Scientist: A histidine sits on a strand of this site, near two tyrosines and a hydrophobic patch with an acidic rim. The target is a CopG family ribbon-helix-helix protein from Sphingomonas.

Its sequence is: MYYLAFVYDYPGGFGFVAPDVEGFTAHVETDDFSAAVSEARKVLAAHLTALLDAGGQLPRARSIKDLVAQPDLRPDFEEAITTVMLPALVSSGRTKRVNISLDENTIQLIDQAARERGLTRSAYVAEAAREFV

The starting minibinder is: MTIEELKEIAKDNARRELRWKGLNPDKEYKYTYKVDTVEDEETNEVDLLLTVYDNETGEVLVPMEMQGKIKKKN

Modelled complex:
Amino acid sequence: MYYLAFVYDYPGGFGFVAPDVEGFTAHVETDDFSAAVSEARKVLAAHLTALLDAGGQLPRARSIKDLVAQPDLRPDFEEAITTVMLPALVSSGRTKRVNISLDENTIQLIDQAARERGLTRSAYVAEAAREFV
Amino acid sequence: MTIEELKEIAKDNARRELRWKGLNPDKEYKYTYKVDTVEDEETNEVDLLLTVYDNETGEVLVPMEMQGKIKKKN
């Protein structure tokens, strides 16, 4: 599930808001748009995790066709420099055992990267997945 | 960026959320904007939070999330 975010150009960086995620905002001070989106993904993940931890539910993600049709969002579509889709990624705080099949060379790269960081394979994979989102 | 600049960005975002709820953000007498800061002494970062209240009911109209971080040392 993905939420649409409006992107605004602010002095020194980018601002992100999502009309379907009440109270979510991110401001990232960088000229690098890809880095700004990556950070916005992390901020949204933290926001949604906090919402679930407080006993809330994930907000409904409206389709882009429904959002474009909404009159109250017209100023945002006109003012934003672009839109991005941000994933609904949350942590439950519970672990599950999963089996995955990967290329042997990929497994070796994962294990090397984990060792360099003092992490287990599982810890590295979890952190890498959160960074790459 | 400065804390004052981040406060303005936070207010812009809050005005968008008021409009999305069908309210008129230009009627400023109807709302109280509360800005809170949280300092992290280890990183010297300051987190800025903004909440919007309805002046008639006292209820939270815009629940706040962290607006951004600023290093105290510029």

How do they meet?

Colleague: All structures and outcomes here are computed, with no experiment to support them. The binder's first helix supplies most of the contacts. Its Ile9 lies against target Tyr10 and His27, its Arg16 and Arg19 pair with target Asp76, and its Trp20 covers the patch around target Phe6, Val17 and Leu73.

Scientist: The first step puts L6K and R16L in that helix and E65V in the binder's third strand. What happens?

Colleague: The design is predicted to bind worse. It has no reliable placement on the target. Leucine cannot reproduce binder Arg16's hydrogen bonds to target Tyr8 and Tyr10 or its salt bridge to Asp76, a plausible cost, though three swaps come together.

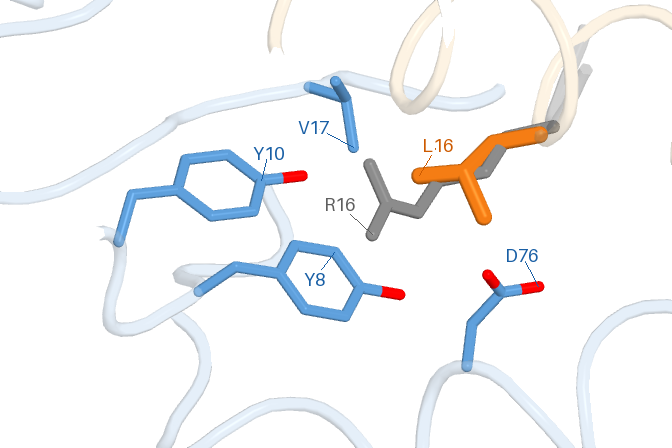
Binder swap R16L near target Tyr8, Tyr10 and Asp76, with the old side chain gray, the new one orange and target residues blue. Dashes in these pictures mark polar contacts in a single prediction; only those that persist from model to model count as bonds in the text.

Scientist: What about I9P and D12K in the helix, with L61M in the third strand?

Colleague: They are expected to hurt, so the starting design remains the parent sequence. The new contacts are uncertain. Proline may distort the helix where it meets target Tyr10 and His27, and lysine replaces an aspartate that hydrogen-bonds to that tyrosine.

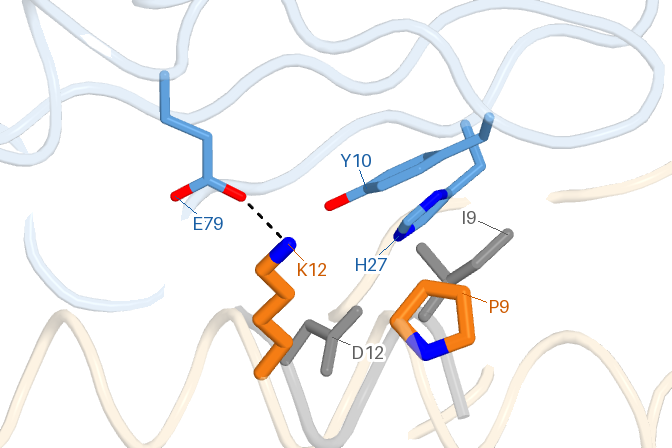
Binder swaps I9P and D12K with target Tyr10, His27 and Glu79.

Scientist: And M1E at the N-terminus, N13H in the helix and K27E in a loop?

Colleague: This version is superior by the score and becomes the parent sequence. Binder Glu1 adds a hydrogen bond to target His27, despite sitting near the like charge of Glu29. Binder His13 gives up asparagine's hydrogen bond to target Thr25, but its ring reaches Tyr8 and Tyr10 as well as Val17. Binder Glu27 makes no lasting contact. Elsewhere, binder Glu65 and Gln67 gain backbone hydrogen bonds along target Gly23, Thr25 and His27, so strand pairing may contribute.

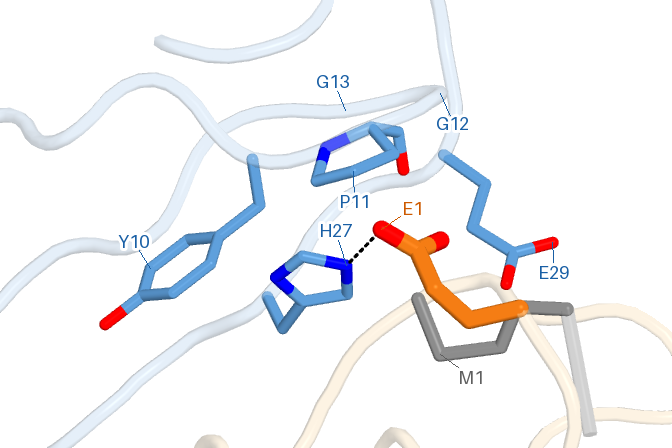
Binder swap M1E with target Tyr10, His27 and Glu29.

Scientist: From there, how does E1I fare with P63S and K69L in the third strand?

Colleague: It is far less likely to bind, by the model, and no dependable complex emerges. Isoleucine cannot make binder Glu1's side-chain hydrogen bond to target His27. The other swaps replace residues resting on target Glu22 and Glu39, so the cause stays open.

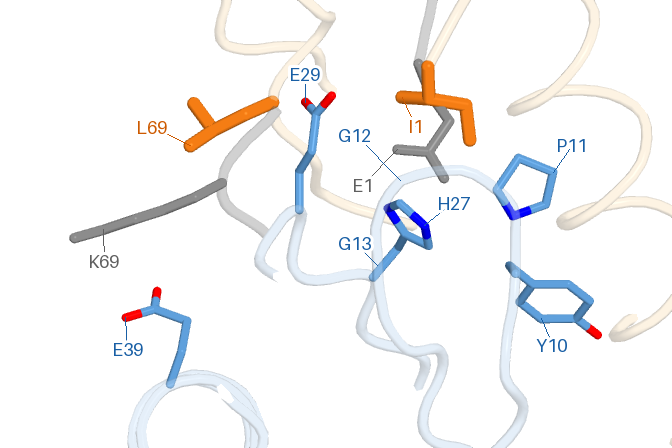
Binder swaps E1I and K69L with target His27, Glu29 and Glu39.

Scientist: Suppose the helix takes E17S and W20R, and the strand L61H.

Colleague: That is predicted to bind worse. Binder Arg20 forms a salt bridge with target Asp76 and touches Leu73, but loses tryptophan's contacts with Phe6, Val17, Ala18 and Pro19. Binder Ser17 also drops the hydrogen bond to target Gly23. A charge pair seems a poor exchange for covering the hydrophobic patch.

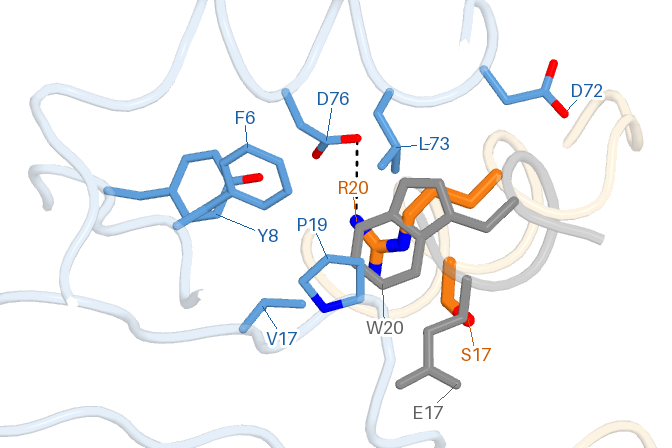
Binder swaps W20R and E17S with target Phe6, Val17, Leu73 and Asp76.

Scientist: What comes of I9L, with G68S in the strand and K71N in the loop beyond?

Colleague: The result is inferior by the score. Leucine keeps isoleucine's partners, and binder Ser68 gains a hydrogen bond to target His27. However, binder Asp12 loses its hydrogen bond to target Tyr10, and backbone bonds to target Thr25 and Glu29 disappear. Those losses may outweigh the gain.

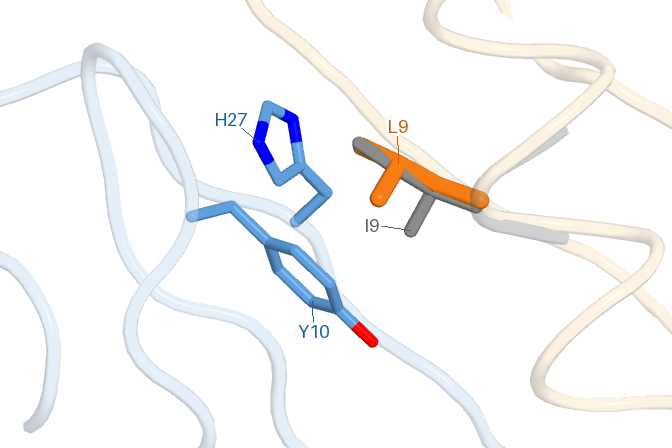
Binder swap I9L with target Tyr10 and His27.

Scientist: How about E17D in the helix and E65Q in the strand?

Colleague: The pair is expected to hurt. The shorter binder Asp17 no longer hydrogen-bonds to target Gly23. Backbone bonds vanish too, from binder position 65 to target Gly23 and Thr25, and from binder Lys69 to target His27. Even conservative swaps can apparently loosen strand pairing, despite a new salt bridge from binder Arg16 to target Glu79.

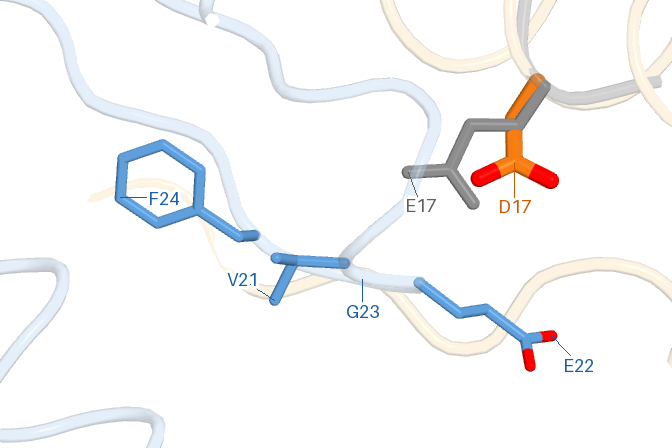
Binder swap E17D with target Glu22, Gly23 and Phe24.

Scientist: What do I9W and R19H in the helix do alongside Q67L in the strand?

Colleague: The variant is predicted to bind far worse. Without a trustworthy structure, reasons are tentative. Tryptophan may be too bulky beside target Tyr10 and His27, while a short, mostly neutral histidine is unlikely to preserve binder Arg19's salt bridge to target Asp76.

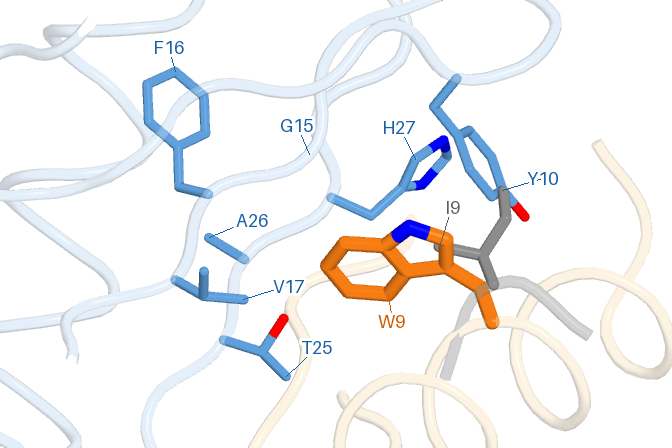
Binder swap I9W with target Tyr10, Thr25 and His27.

Scientist: And E1L, with H13R and E17K in the helix?

Colleague: By the model, binding is much less likely, and the binder finds no settled position. Its His13 fits against target Tyr8, Tyr10 and Val17, where a long, charged arginine may be hard to accommodate. Lysine might seem suited to nearby target Glu22, but it does not rescue this combination.

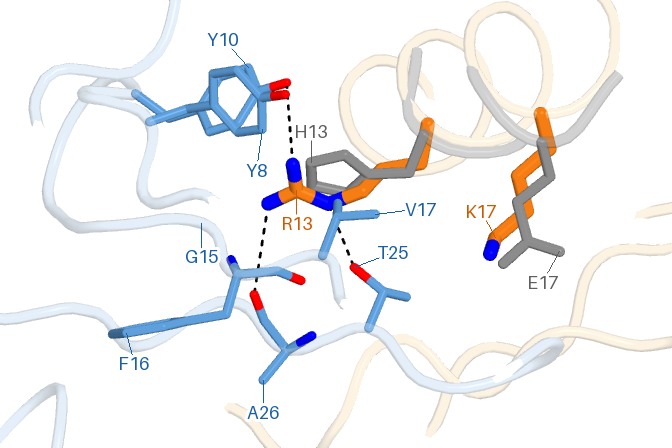
Binder swaps H13R and E17K with target Tyr8, Tyr10, Val17 and Thr25.

Scientist: The next step has E17M and W20M in the helix and E41P in a loop. How does it compare?

Colleague: It is predicted to bind better, and all three swaps enter the parent sequence. Binder Met17 rests on target Val17 and removes a negative charge near Glu22. Binder Met20 retains most of tryptophan's hydrophobic partners, though not its hydrogen bond to target Asp76. Flexible nonpolar side chains seem to suit this patch, while binder Pro41 has no stable target contact. Binder His13 gains hydrogen bonds to target Tyr10 and Thr25, and binder Arg16 trades its tyrosine hydrogen bonds for a salt bridge to target Glu79. No single swap can claim the improvement.

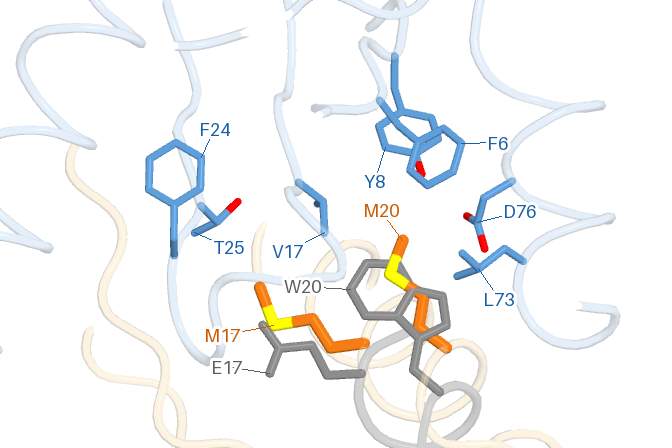
Binder swaps W20M and E17M with target Phe6, Val17, Leu73 and Asp76.

Scientist: What follows from M66F and Q67V, neighbours in the third strand?

Colleague: They leave the design far inferior by the score. Binder Phe66 lies on target Thr25 and His27 as methionine does, and binder Val67 reaches target Val43. Target Tyr10 switches its hydrogen bond from binder His13 to Arg16. These modest shifts don't explain so large a drop.

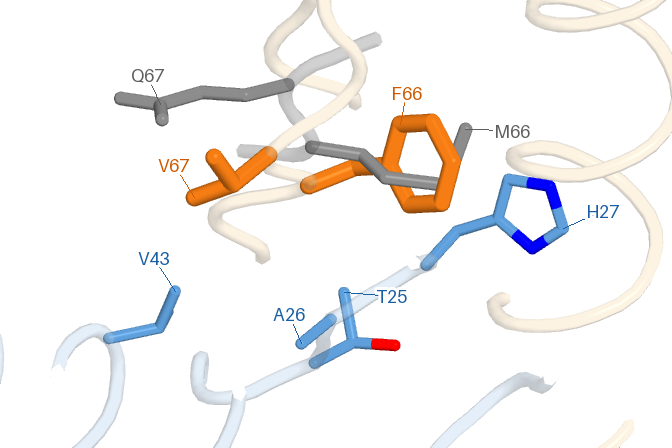
Binder swaps M66F and Q67V with target Thr25, His27 and Val43.

Scientist: And G22K, in the loop after the helix, with P63N?

Colleague: Together they are expected to hurt badly. Binder Lys22 reaches target Asp72, but binder Asn63 loses proline's contact with target Glu22. Perhaps more importantly, binder His13 loses its hydrogen bonds to target Tyr10 and Thr25, and binder Arg16 its salt bridge to target Asp76. Contacts gained elsewhere apparently fail to compensate.

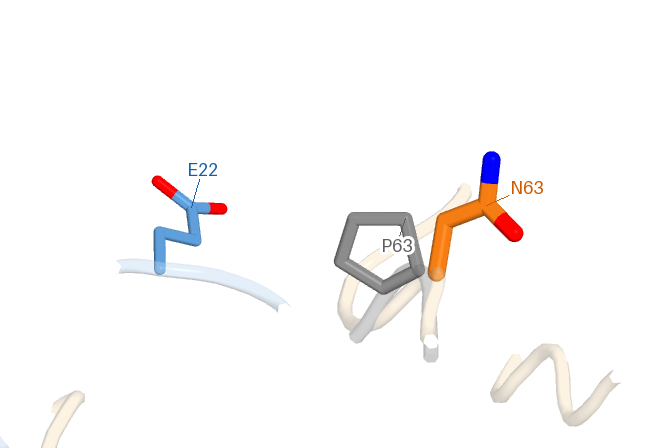
Binder swap P63N with target Glu22.

Scientist: How do I9M and H13Y in the helix fare with P63R?

Colleague: That design is predicted to bind much worse, and its placement is unresolved. Binder His13 nestles among target Tyr10, Gly15, Val17 and Thr25. A larger tyrosine could crowd that space and disrupt the hydrogen bonding, although the other swaps may share the blame.

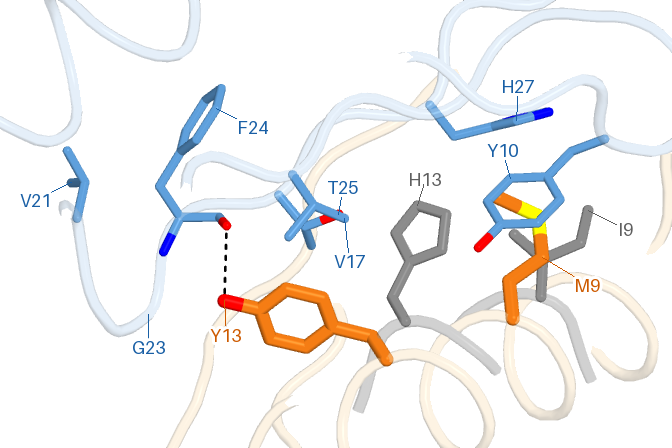
Binder swaps H13Y and I9M with target Tyr10, Val17, Thr25 and His27.

Scientist: What about E1M at the N-terminus with P63K in the strand?

Colleague: This design is more likely to bind, by the model, and becomes the parent sequence. The restored binder Met1 lies against target His27 and Glu29 without hydrogen-bonding to them, but it removes a like-charge pairing, which may help. Binder Lys63 only grazes target Gly23 and shows no salt bridge to Glu22, while binder Met64 regains contact with target Gly23. Either swap could be responsible.

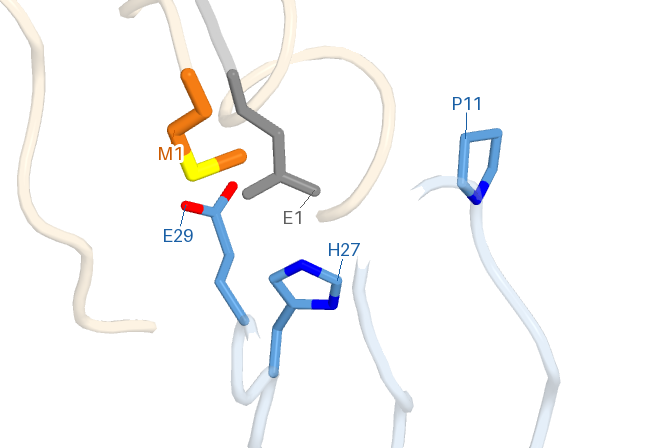
Binder swap E1M with target Pro11, His27 and Glu29.

Scientist: Suppose the helix takes I9T and R16G, and the strand M66T.

Colleague: The variant is far inferior by the score, with no convincing bound arrangement. Glycine removes binder Arg16's salt bridges to target Asp76 and Glu79 and may destabilize the helix. The small, polar threonines probably cover less of the surface around target His27.

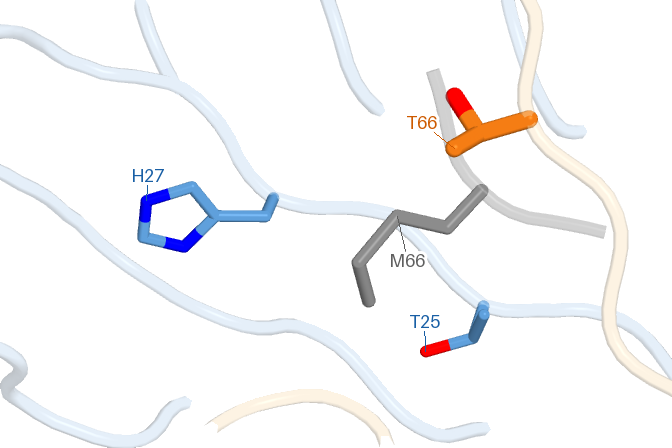
Binder swap M66T, laid onto the parent sequence's pose, with target Thr25 and His27.

Scientist: And R16Y in the helix, with M64N and E65Y in the strand?

Colleague: These are expected to hurt greatly, and the new contacts cannot be assigned. Tyrosine lacks arginine's charge for target Asp76 and Glu79, and asparagine may not replace binder Met64's packing against target Gly23 and Thr25. The parent sequence stays.

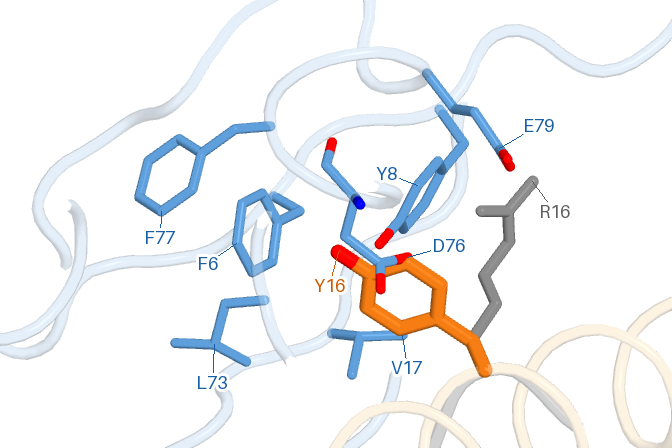
Binder swap R16Y, laid onto the parent sequence's pose, with target Tyr8, Asp76 and Glu79.

Scientist: Which design comes out best overall?

Colleague: The one carrying N13H, E17M, W20M, K27E, E41P and P63K, with position 1 back at methionine. It is predicted to bind far better than the start, with a confidently modelled interface.

Its sequence is: MTIEELKEIAKDHARRMLRMKGLNPDEEYKYTYKVDTVEDPETNEVDLLLTVYDNETGEVLVKMEMQGKIKKKN

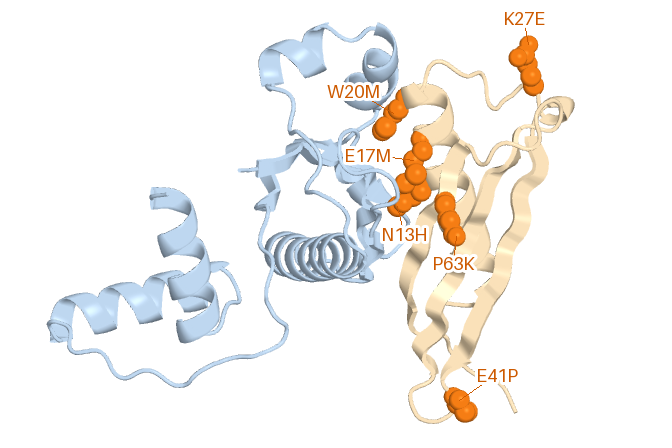
The final complex, with the target pale blue, the binder pale orange and side chains that differ from the start as orange spheres.

Scientist: So what does this target want from a binder?

Colleague: The predictions favor a helix whose chemistry follows the surface beneath it. Binder Ile9 offers a compact hydrophobic group to target Tyr10 and His27. Binder Asp12 and His13 hydrogen-bond to target Tyr10, with the histidine also reaching Thr25. Flexible, nonpolar binder Met17 and Met20 cover the patch around target Val17. Positive charges serve the acidic rim: binder Arg16 and Arg19 pair with target Asp76 and Glu79, and binder Lys21 with target Glu22. Outside the helix, binder Met1, Met64 and Met66 lie along the target from Gly23 to Glu29.

Because the swaps come in groups, the warnings are inferences. The predictions favor keeping both arginines and Ile9, and avoiding larger side chains at binder position 13, charge at position 20, and changes that disturb the third strand beside target Thr25 and His27.